The target is PRTRC system protein C from Tenacibaculum sp. MAR_2009_124, or possibly one domain of it. The binder, an antibody Fv, meets it at a site spanning helices, strands and loops.

Target sequence: MKIDQIKRNFCFVNGSEKITLDDINPTLSNEDILNHFSNLYPELTTAKIVDLGFVDGENKIEFRTIAGTKG

Starting Fv: VH: QVQLQQSDAELVKPGASVKISCKASGYNVLQKLLHWVKQKPEQGLEWIGYIWILKGTTKYNEKFKGKATLTADKSSSTAYMQLNSLTSEDSAVYFCKMYPSGYWGQGTTLTVSS VL: DIVMTQSQKFMSTSLGNRVSVTCKASQNVKLFVAWFQQKPGQSPKTLIYSANIRHSGVPDRFTGSGSGTDFTLTINNVQSEDLAEYFCQQNFNLPFTFGGGTKLEIK

A model of the two together, with the target as the first chain:
């Protein structure tokens, strides 16, 4: 088996907690991943995708809500 | 790795209530969603609902609203499912399941018998 | 509710053969289908998620394929330990729903 996709790390902030979300299929777009998890975590319904770049060889992607962007 | 340990089998009378537990241990279990699944012998699987142990957020299959109540104890990483007004149709094996990580509990057999 | 249909309830095969278990969704579920294996008296075991991604520890002889409405679990080089019931599930929309199952038996 060969991995030919860039590893992604998804997260969102809920209050003081940072929630990590699995990359359930590397061929799914970031939007597909967000839409899937917004069905399960209502907090993500209004989130936007923020690409934070590479950290430790993984592309870090935050699903950021309006509530989490205050400040 | 994740482990899901369910409570022991139950034999109860019609009209009673029962509370089945599922203790989660392992990496990031509080951040994951714990789903409940019903299986009658020689039949398929039915999704009951889920609970997010960390926040207590729940979603239910409409078929099980009023029948099942999902709760959790964050400090013990334990989810609970209470089944009310039991009938023979509730006799089944009930599984807890972690999503998306794909781990299953061992199942709890409920027998409702007069 | 999205209905998941496994049209074959039973399948028979011999050791070493290749078998395919099919599953059809009543509407487009994109890649959001999982496959489970259940042996008698045991809890289900996750084989495939997101249509074609093997769960950790699952042998390479199990492969998933399909998208949209038509999905297939293929078992190559069937082993004696593969004799089980196989279920598909969509996790595209709530409520999540399962196929009726396919029992794989050896002749």
């Amino acid at each position: 088996m060969k991995i030919d996709q860039i590893k992604r790390n998804f997260c969102f902030v809920n209050g003081s907690e940072k929630i990590t979300l699995d990359d359930i299929n590397p061929t799914l777009s970031n939007e597909d991943i967000l839409n899937h998890f917004s069905n399960l975590y209502p907090e993500l319904t209004t989130a936007k995708i923020v690409d934070l770049g590479f950290v430790d060889g993984e592309n870090k992607i935050e699903f950021r809500t309006i509530a989490g962007t205050k400040g | 790795q994740v482990q899901l340990q369910q409570s022991d089998a139950e034999l109860v009378k019609p009209g009673a209530s029962v509370k089945i537990s599922c203790k989660a241990s392992g990496y990031n279990v509080l951040q994951k969603l714990l789903h409940w699944v019903k299986q009658k012998p020689e039949q398929g699987l039915e999704w009951i609902g889920y609970i997010w142990i960390l926040k207590g957020t729940t979603k239910y299959n409409e078929k099980f609203k009023g029948k099942a109540t999902l709760t959790a104890d964050k400090s013990s990483s334990t989810a609970y499912m209470q089944l009310n007004s039991l009938t023979s149709e509730d006799s089944a094996v009930y599984f807890c399941k972690m999503y998306p990580s794909g781990y299953w509990g061992q199942g709890t057999t409920l027998t409702v018998s007069s | 509710d999205i209905v998941m249909t496994q049209s074959q309830k039973f399948m028979s095969t011999s050791l070493g053969n290749r078998v395919s278990v099919t599953c059809k969704a009543s509407q487009n579920v994109k890649l959001f289908v999982a496959w489970f294996q259940q042996k008698p008296g045991q809890s289900p075991k996750t084989l495939i998620y997101s249509a074609n991604i093997r769960h950790s520890g699952v042998p390479d002889r199990f492969t998933g394929s399909g998208s949209g409405t038509d999905f297939t679990l293929t078992i190559n080089n069937v082993q004696s330990e593969d004799l089980a019931e196989y279920f598909c599930q969509q996790n595209f929309n709530l409520p999540f729903t399962f196929g009726g199952g396919t029992k794989l038996e050896i002749k």

The site includes helical His36, Leu40 and Glu43, strand residues Asn14 and Ile19, and a loop bearing Asp22, Ile24 and Asn25. Binder residues are marked VH or VL, and all others belong to the target. Numbering is sequential along each chain. All structures and binding effects here are computed predictions, not measurements. Each design is compared with the baseline, the best design so far.

## Design 1: VL Ser50Asn

The predicted effect of VL Ser50Asn on binding is strongly detrimental. This CDR-L2 serine rests against Asn25 and hydrogen-bonds to the Ile24 backbone. The larger asparagine may fit poorly so close to the loop, but it cannot be placed reliably, so the cause is uncertain.

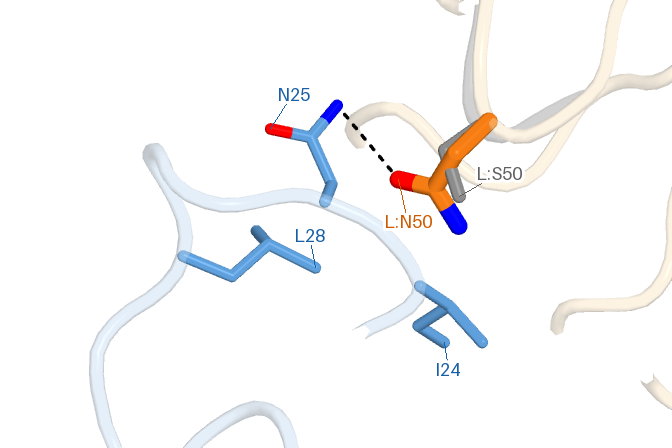
VL Ser50Asn near Ile24, Asn25 and Leu28, with the old side chain gray, the new one orange and target residues blue. Here and below, any dashes link polar atoms that lie close in one sampled model; the text goes by what most predictions agree on, which may be fewer bonds.

## Design 2: VH Leu33Ile

The VH Leu33Ile variant's predicted affinity rises, making it the new baseline. Both isomers pack against Leu40 and Tyr41 from CDR-H1, though isoleucine's branching may suit this hydrophobic patch better. Nearby, VH Tyr50 replaces VH Lys59 in hydrogen-bonding to the Asn39 backbone.

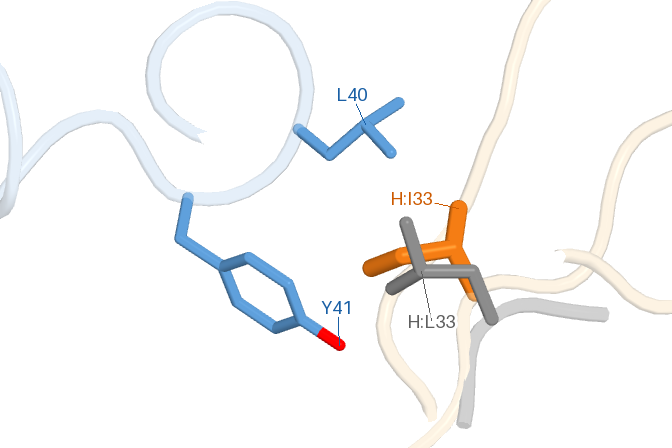
VH Leu33Ile beside Leu40 and Tyr41.

## Design 3: VH Ile33Leu/Lys55Ala, VL Phe32Leu

With VH Ile33Leu/Lys55Ala and VL Phe32Leu, the Fv is expected to bind more loosely. The first edit reverses the previous gain, and the second removes a salt bridge from CDR-H2 to Glu43. In CDR-L1, VL Leu32 keeps Ile24 and His36 but misses Leu28 and Asp32. Any of these could contribute.

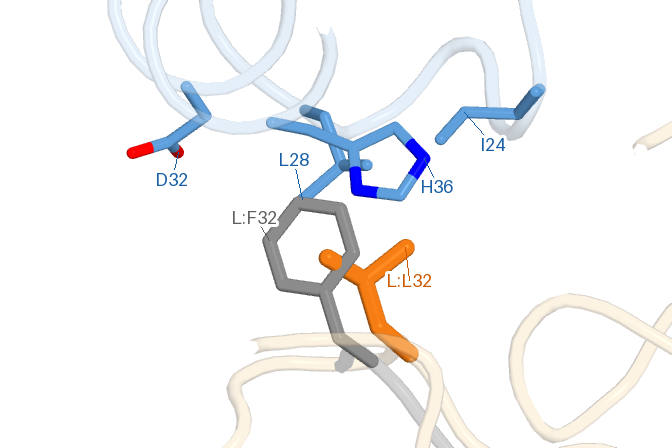
VL Phe32Leu among Ile24, Leu28, Asp32 and His36.

## Design 4: VH His35Ile/Tyr50Lys, VL Phe96Asp

The computed effect of VH His35Ile/Tyr50Lys with VL Phe96Asp is about neutral, so the baseline stays. All the original residues touch Leu40, VH His35 only faintly. Of their replacements, only VH Lys50 does, and it lacks tyrosine's hydrogen bonds to the Asn39 and Leu40 backbone. VH Trp52 gains Glu43, but the contacts do not clearly explain this tolerance.

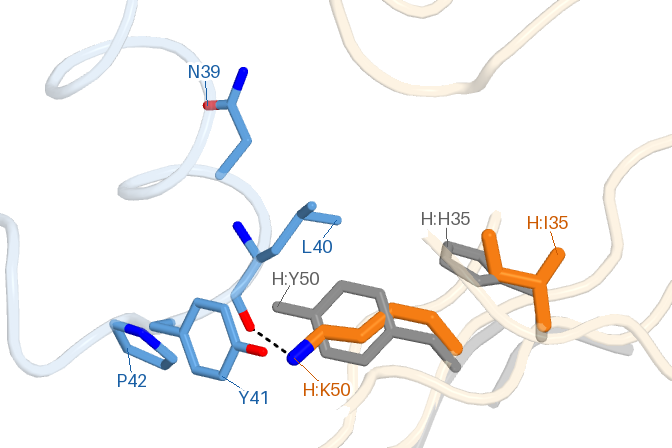
VH His35Ile/Tyr50Lys near Asn39, Leu40, Tyr41 and Pro42.

## Design 5: VL Phe32Leu/Asn91Ser

The VL Phe32Leu/Asn91Ser variant's modelled affinity sinks below the baseline. VL Leu32 retains only His36 among phenylalanine's partners. In CDR-L3, VL Ser91 keeps its backbone hydrogen bond to His36 but no longer packs there. Shrinking both side chains plausibly leaves this patch underfilled.

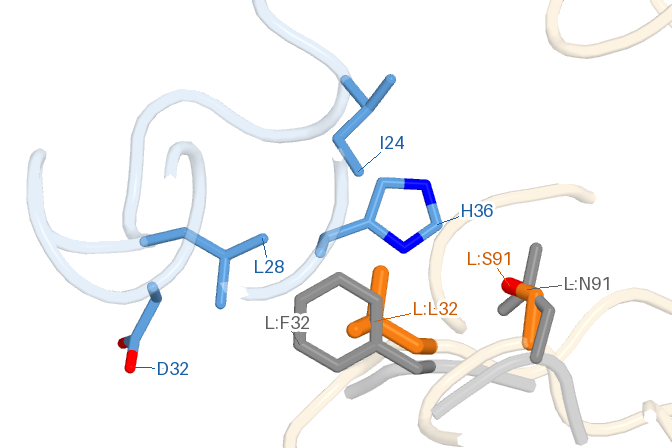
VL Phe32Leu/Asn91Ser with Ile24, Leu28, Asp32 and His36.

## Design 6: VH Pro100Glu, VL Ser50Tyr

With VH Pro100Glu and VL Ser50Tyr, predicted binding is far looser. Both new side chains touch and hydrogen-bond to His36, yet the CDR-H3 proline's packing on Asp22 disappears, as does that of VL Tyr49 on Ile24. Placing a negative charge near Asp22, or crowding the loop with tyrosine, may outweigh the added bonds.

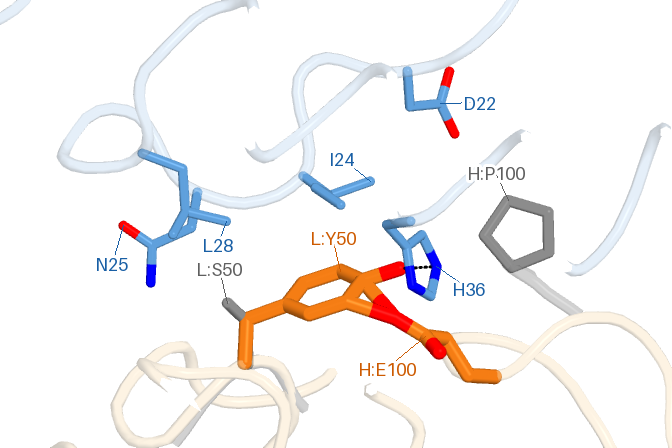
VH Pro100Glu and VL Ser50Tyr near Asp22, Ile24, Asn25 and His36.

## Design 7: VH Lys55Arg/Thr57Arg

The predicted effect of VH Lys55Arg/Thr57Arg is favorable, and both CDR-H2 edits join the baseline. Before the edits, VH Lys55 pairs with Glu43 and VH Thr57 touches Pro42. Now VH Arg57 takes over the salt bridge, while VH Arg55 hydrogen-bonds to the side chain and backbone of Asn14. Arginine's reach and multiple donors probably let the loop engage both places at once.

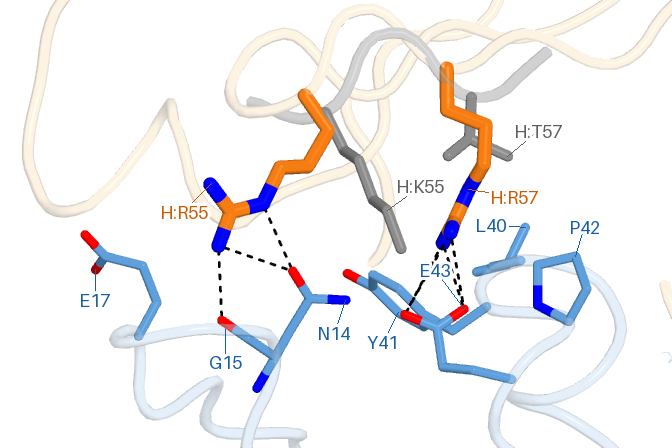
VH Lys55Arg/Thr57Arg near Asn14, Pro42 and Glu43.

## Design 8: VL Phe32Asn/Phe92Asn/Asn93His

The VL Phe32Asn/Phe92Asn/Asn93His variant's computed affinity falls far below the baseline. VL Asn32 trades broad aromatic packing for a hydrogen bond to His36. VL Lys30 also loses its salt bridge to Asp32, and VL Asn91 lets go of His36. The edited CDR-L3 positions keep their Asn39 contacts, making VL Phe32Asn the likeliest cause, though it is not tested alone.

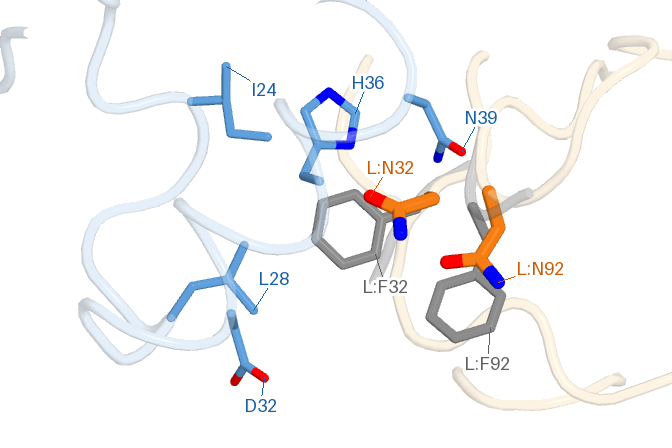
VL Phe32Asn/Phe92Asn with Ile24, Leu28, Asp32, His36 and Asn39.

## Design 9: VH Arg57Lys, VL Ile53Leu

Carrying VH Arg57Lys and VL Ile53Leu, the Fv is predicted to bind much more loosely. Lysine keeps the charge but loses the Glu43 salt bridge. In CDR-L2, VL Leu53 still touches Asn25, but neighboring VL Asn52 loses its hydrogen bond there. Even conservative swaps can apparently upset the geometry of polar contacts.

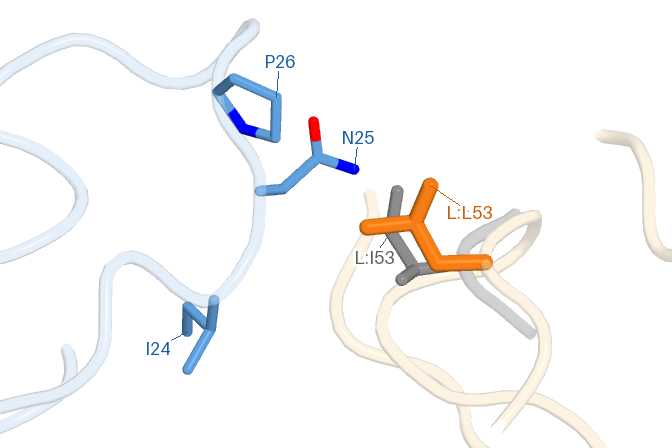
VL Ile53Leu beside Ile24, Asn25 and Pro26.

## Design 10: VH Lys32Arg, VL Tyr49Ile

The modelled effect of VH Lys32Arg with VL Tyr49Ile is favorable, and both are carried forward. The CDR-H1 lysine only grazes Asp22 and Tyr41, whereas arginine forms a salt bridge with Asp22 and a hydrogen bond to the Thr20 backbone. The VL framework edit reduces contact with Ile24, so arginine is the more plausible source of the gain.

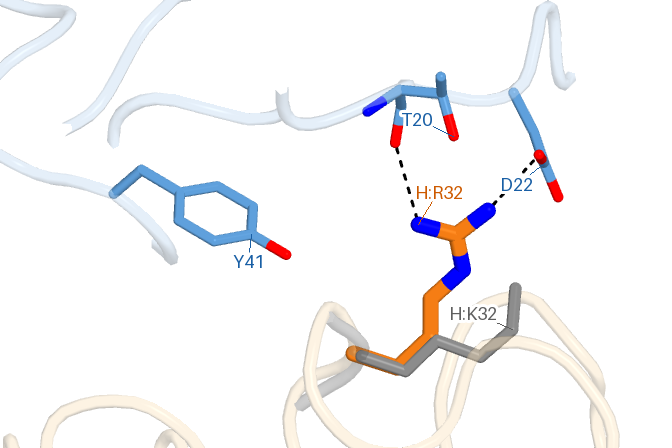
VH Lys32Arg with Thr20, Asp22 and Tyr41.

## Design 11: VH Arg55Lys, VL Asn91Thr

With VH Arg55Lys and VL Asn91Thr, predicted affinity stays about level, and neither edit is kept. Lysine still hydrogen-bonds to the Asn14 side chain, though not its backbone. VL Thr91 keeps its backbone bond to His36 without the packing. New contact between VH Pro100 and Phe37 may offset these losses.

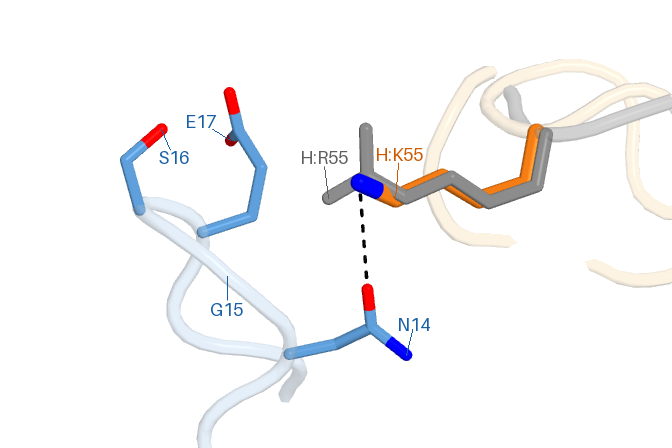
VH Arg55Lys beside Asn14, Gly15, Ser16 and Glu17.

## Design 12: VH Leu30Thr

With VH Leu30Thr, the Fv is expected to bind much like the baseline, which stands. Neither side chain at this CDR-H1 position makes lasting target contact. VH Gln31 and VH Arg32 lose their hydrogen bonds to the Thr20 backbone, suggesting that those bonds contribute little.

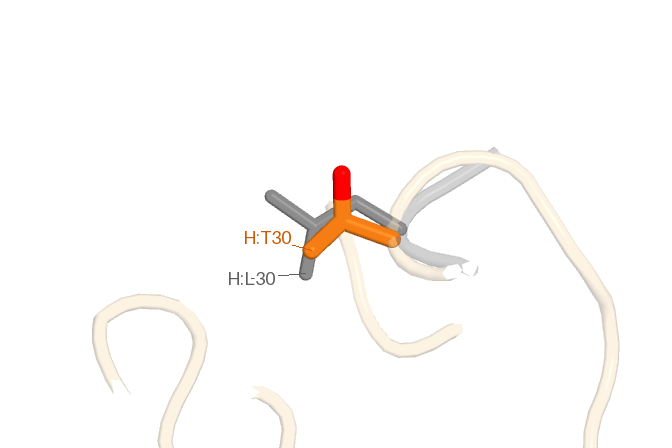
VH Leu30Thr, with no target residue close enough to draw.

## Design 13: VH Tyr99Phe, VL Leu31Phe

The computed effect of VH Tyr99Phe with VL Leu31Phe is strongly detrimental. In CDR-H3, VH Phe99 still lies against His36 and Leu40 but lacks the hydroxyl that hydrogen-bonds to His36. VL Asn91 also loses His36, while VL Phe31 touches Leu28 as leucine does. Disruption around His36 seems the likely cause, although the bulkier CDR-L1 residue may share responsibility.

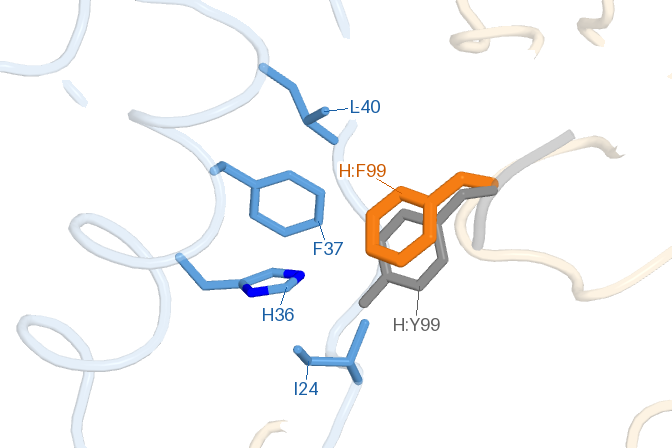
VH Tyr99Phe among Ile24, His36, Phe37 and Leu40.

## Design 14: VH Ile53Arg

The VH Ile53Arg variant's predicted affinity drops below the baseline. Neither residue at this CDR-H2 position steadily touches the target. The Thr20 bonds and VH Tyr50's packing on Asn39 vanish, while VH Arg57 gains Pro42. Each loss also occurs in a neutral design, so the contacts leave this drop unexplained.

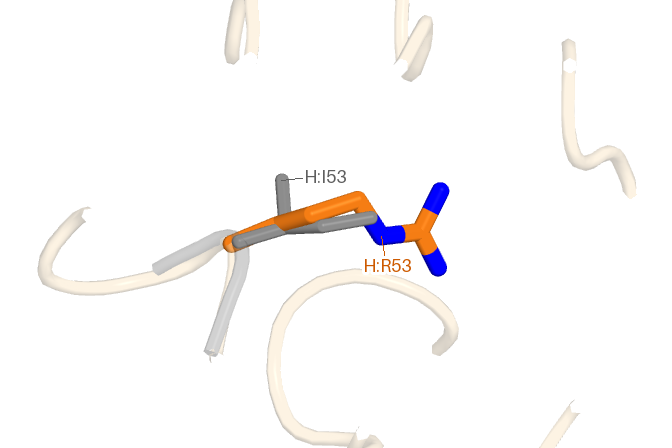
VH Ile53Arg, with no target residue within drawing range.

## Design 15: VH Ile53Arg, VL Phe32Leu/Asn91Ile

Combining VH Ile53Arg with VL Phe32Leu/Asn91Ile gives tighter predicted binding and a new baseline. VL Ile91 preserves both the backbone bond and the packing at His36, and VL Leu32 holds Ile24, Leu28 and His36, losing only Asp32. VH Tyr99 gains Phe37, while VH Arg53 still has no stable contact.

VH Ile53Arg is unfavorable alone, and VL Phe32Leu fares poorly alongside VL Ser91. The larger, hydrophobic VL Ile91 may therefore complement the leucine, although no design isolates its contribution.

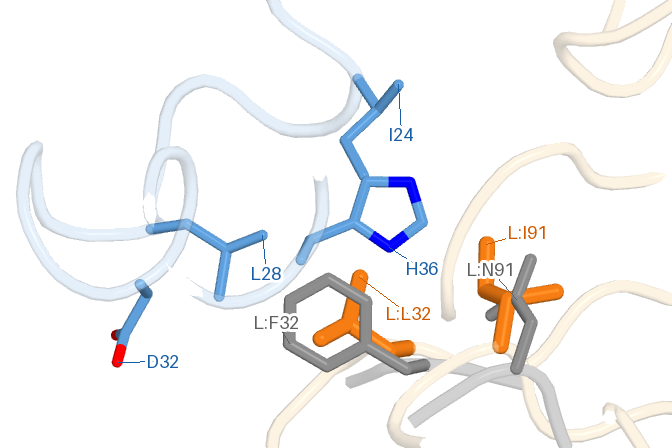
VL Phe32Leu/Asn91Ile with Ile24, Leu28, Asp32 and His36.

## What this target wants

Design 15 is the best overall, with predicted binding far better than the start. It carries VH Lys32Arg/Leu33Ile/Ile53Arg/Lys55Arg/Thr57Arg and VL Phe32Leu/Tyr49Ile/Asn91Ile, and its interface is modelled with confidence.

Final Fv: VH: QVQLQQSDAELVKPGASVKISCKASGYNVLQRILHWVKQKPEQGLEWIGYIWRLRGRTKYNEKFKGKATLTADKSSSTAYMQLNSLTSEDSAVYFCKMYPSGYWGQGTTLTVSS VL: DIVMTQSQKFMSTSLGNRVSVTCKASQNVKLLVAWFQQKPGQSPKTLIISANIRHSGVPDRFTGSGSGTDFTLTINNVQSEDLAEYFCQQIFNLPFTFGGGTKLEIK

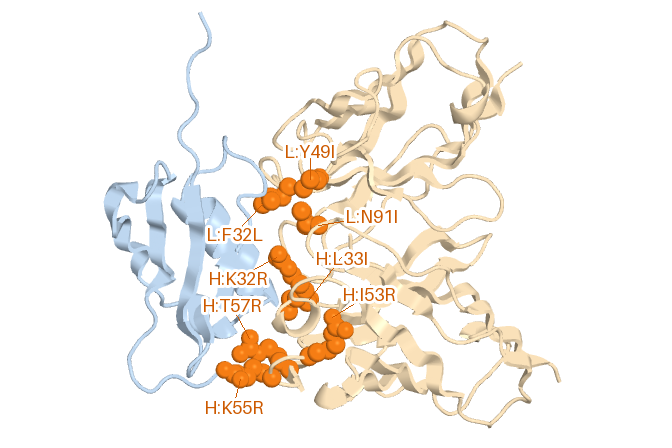
The final complex, with the target pale blue, the binder pale orange and side chains that differ from the start as orange spheres.

The predictions favor hydrophobic cover over the target's helical face and adjoining loops. VH Ile33 packs on Leu40 and Tyr41, VH Trp52 spans Ile19 and Tyr41, and VL Leu32 with VL Ile91 covers Ile24, Leu28 and His36. That VL pair is best chosen together, since the leucine appears in poorer designs with other partners. VH Tyr99 supplies both a ring and a hydroxyl for His36.

Around this core, the predictions favor long, positively charged side chains: VH Arg32 for Asp22 and VH Arg57 for Glu43. VH position 55 donates hydrogen bonds to Asn14 and appears to accept either arginine or lysine. Against the Asn25 loop, they favor keeping the small VL Ser50.

They argue against enlarging VL Ser50 and, less certainly because these edits come in combinations, against glutamate at VH 100, lysine at VH 57, phenylalanine at VH 99 and asparagine at VL 32. Designs that add hydrogen bonds to His36 while giving up established packing fare badly, so preserving close fit is the safer choice.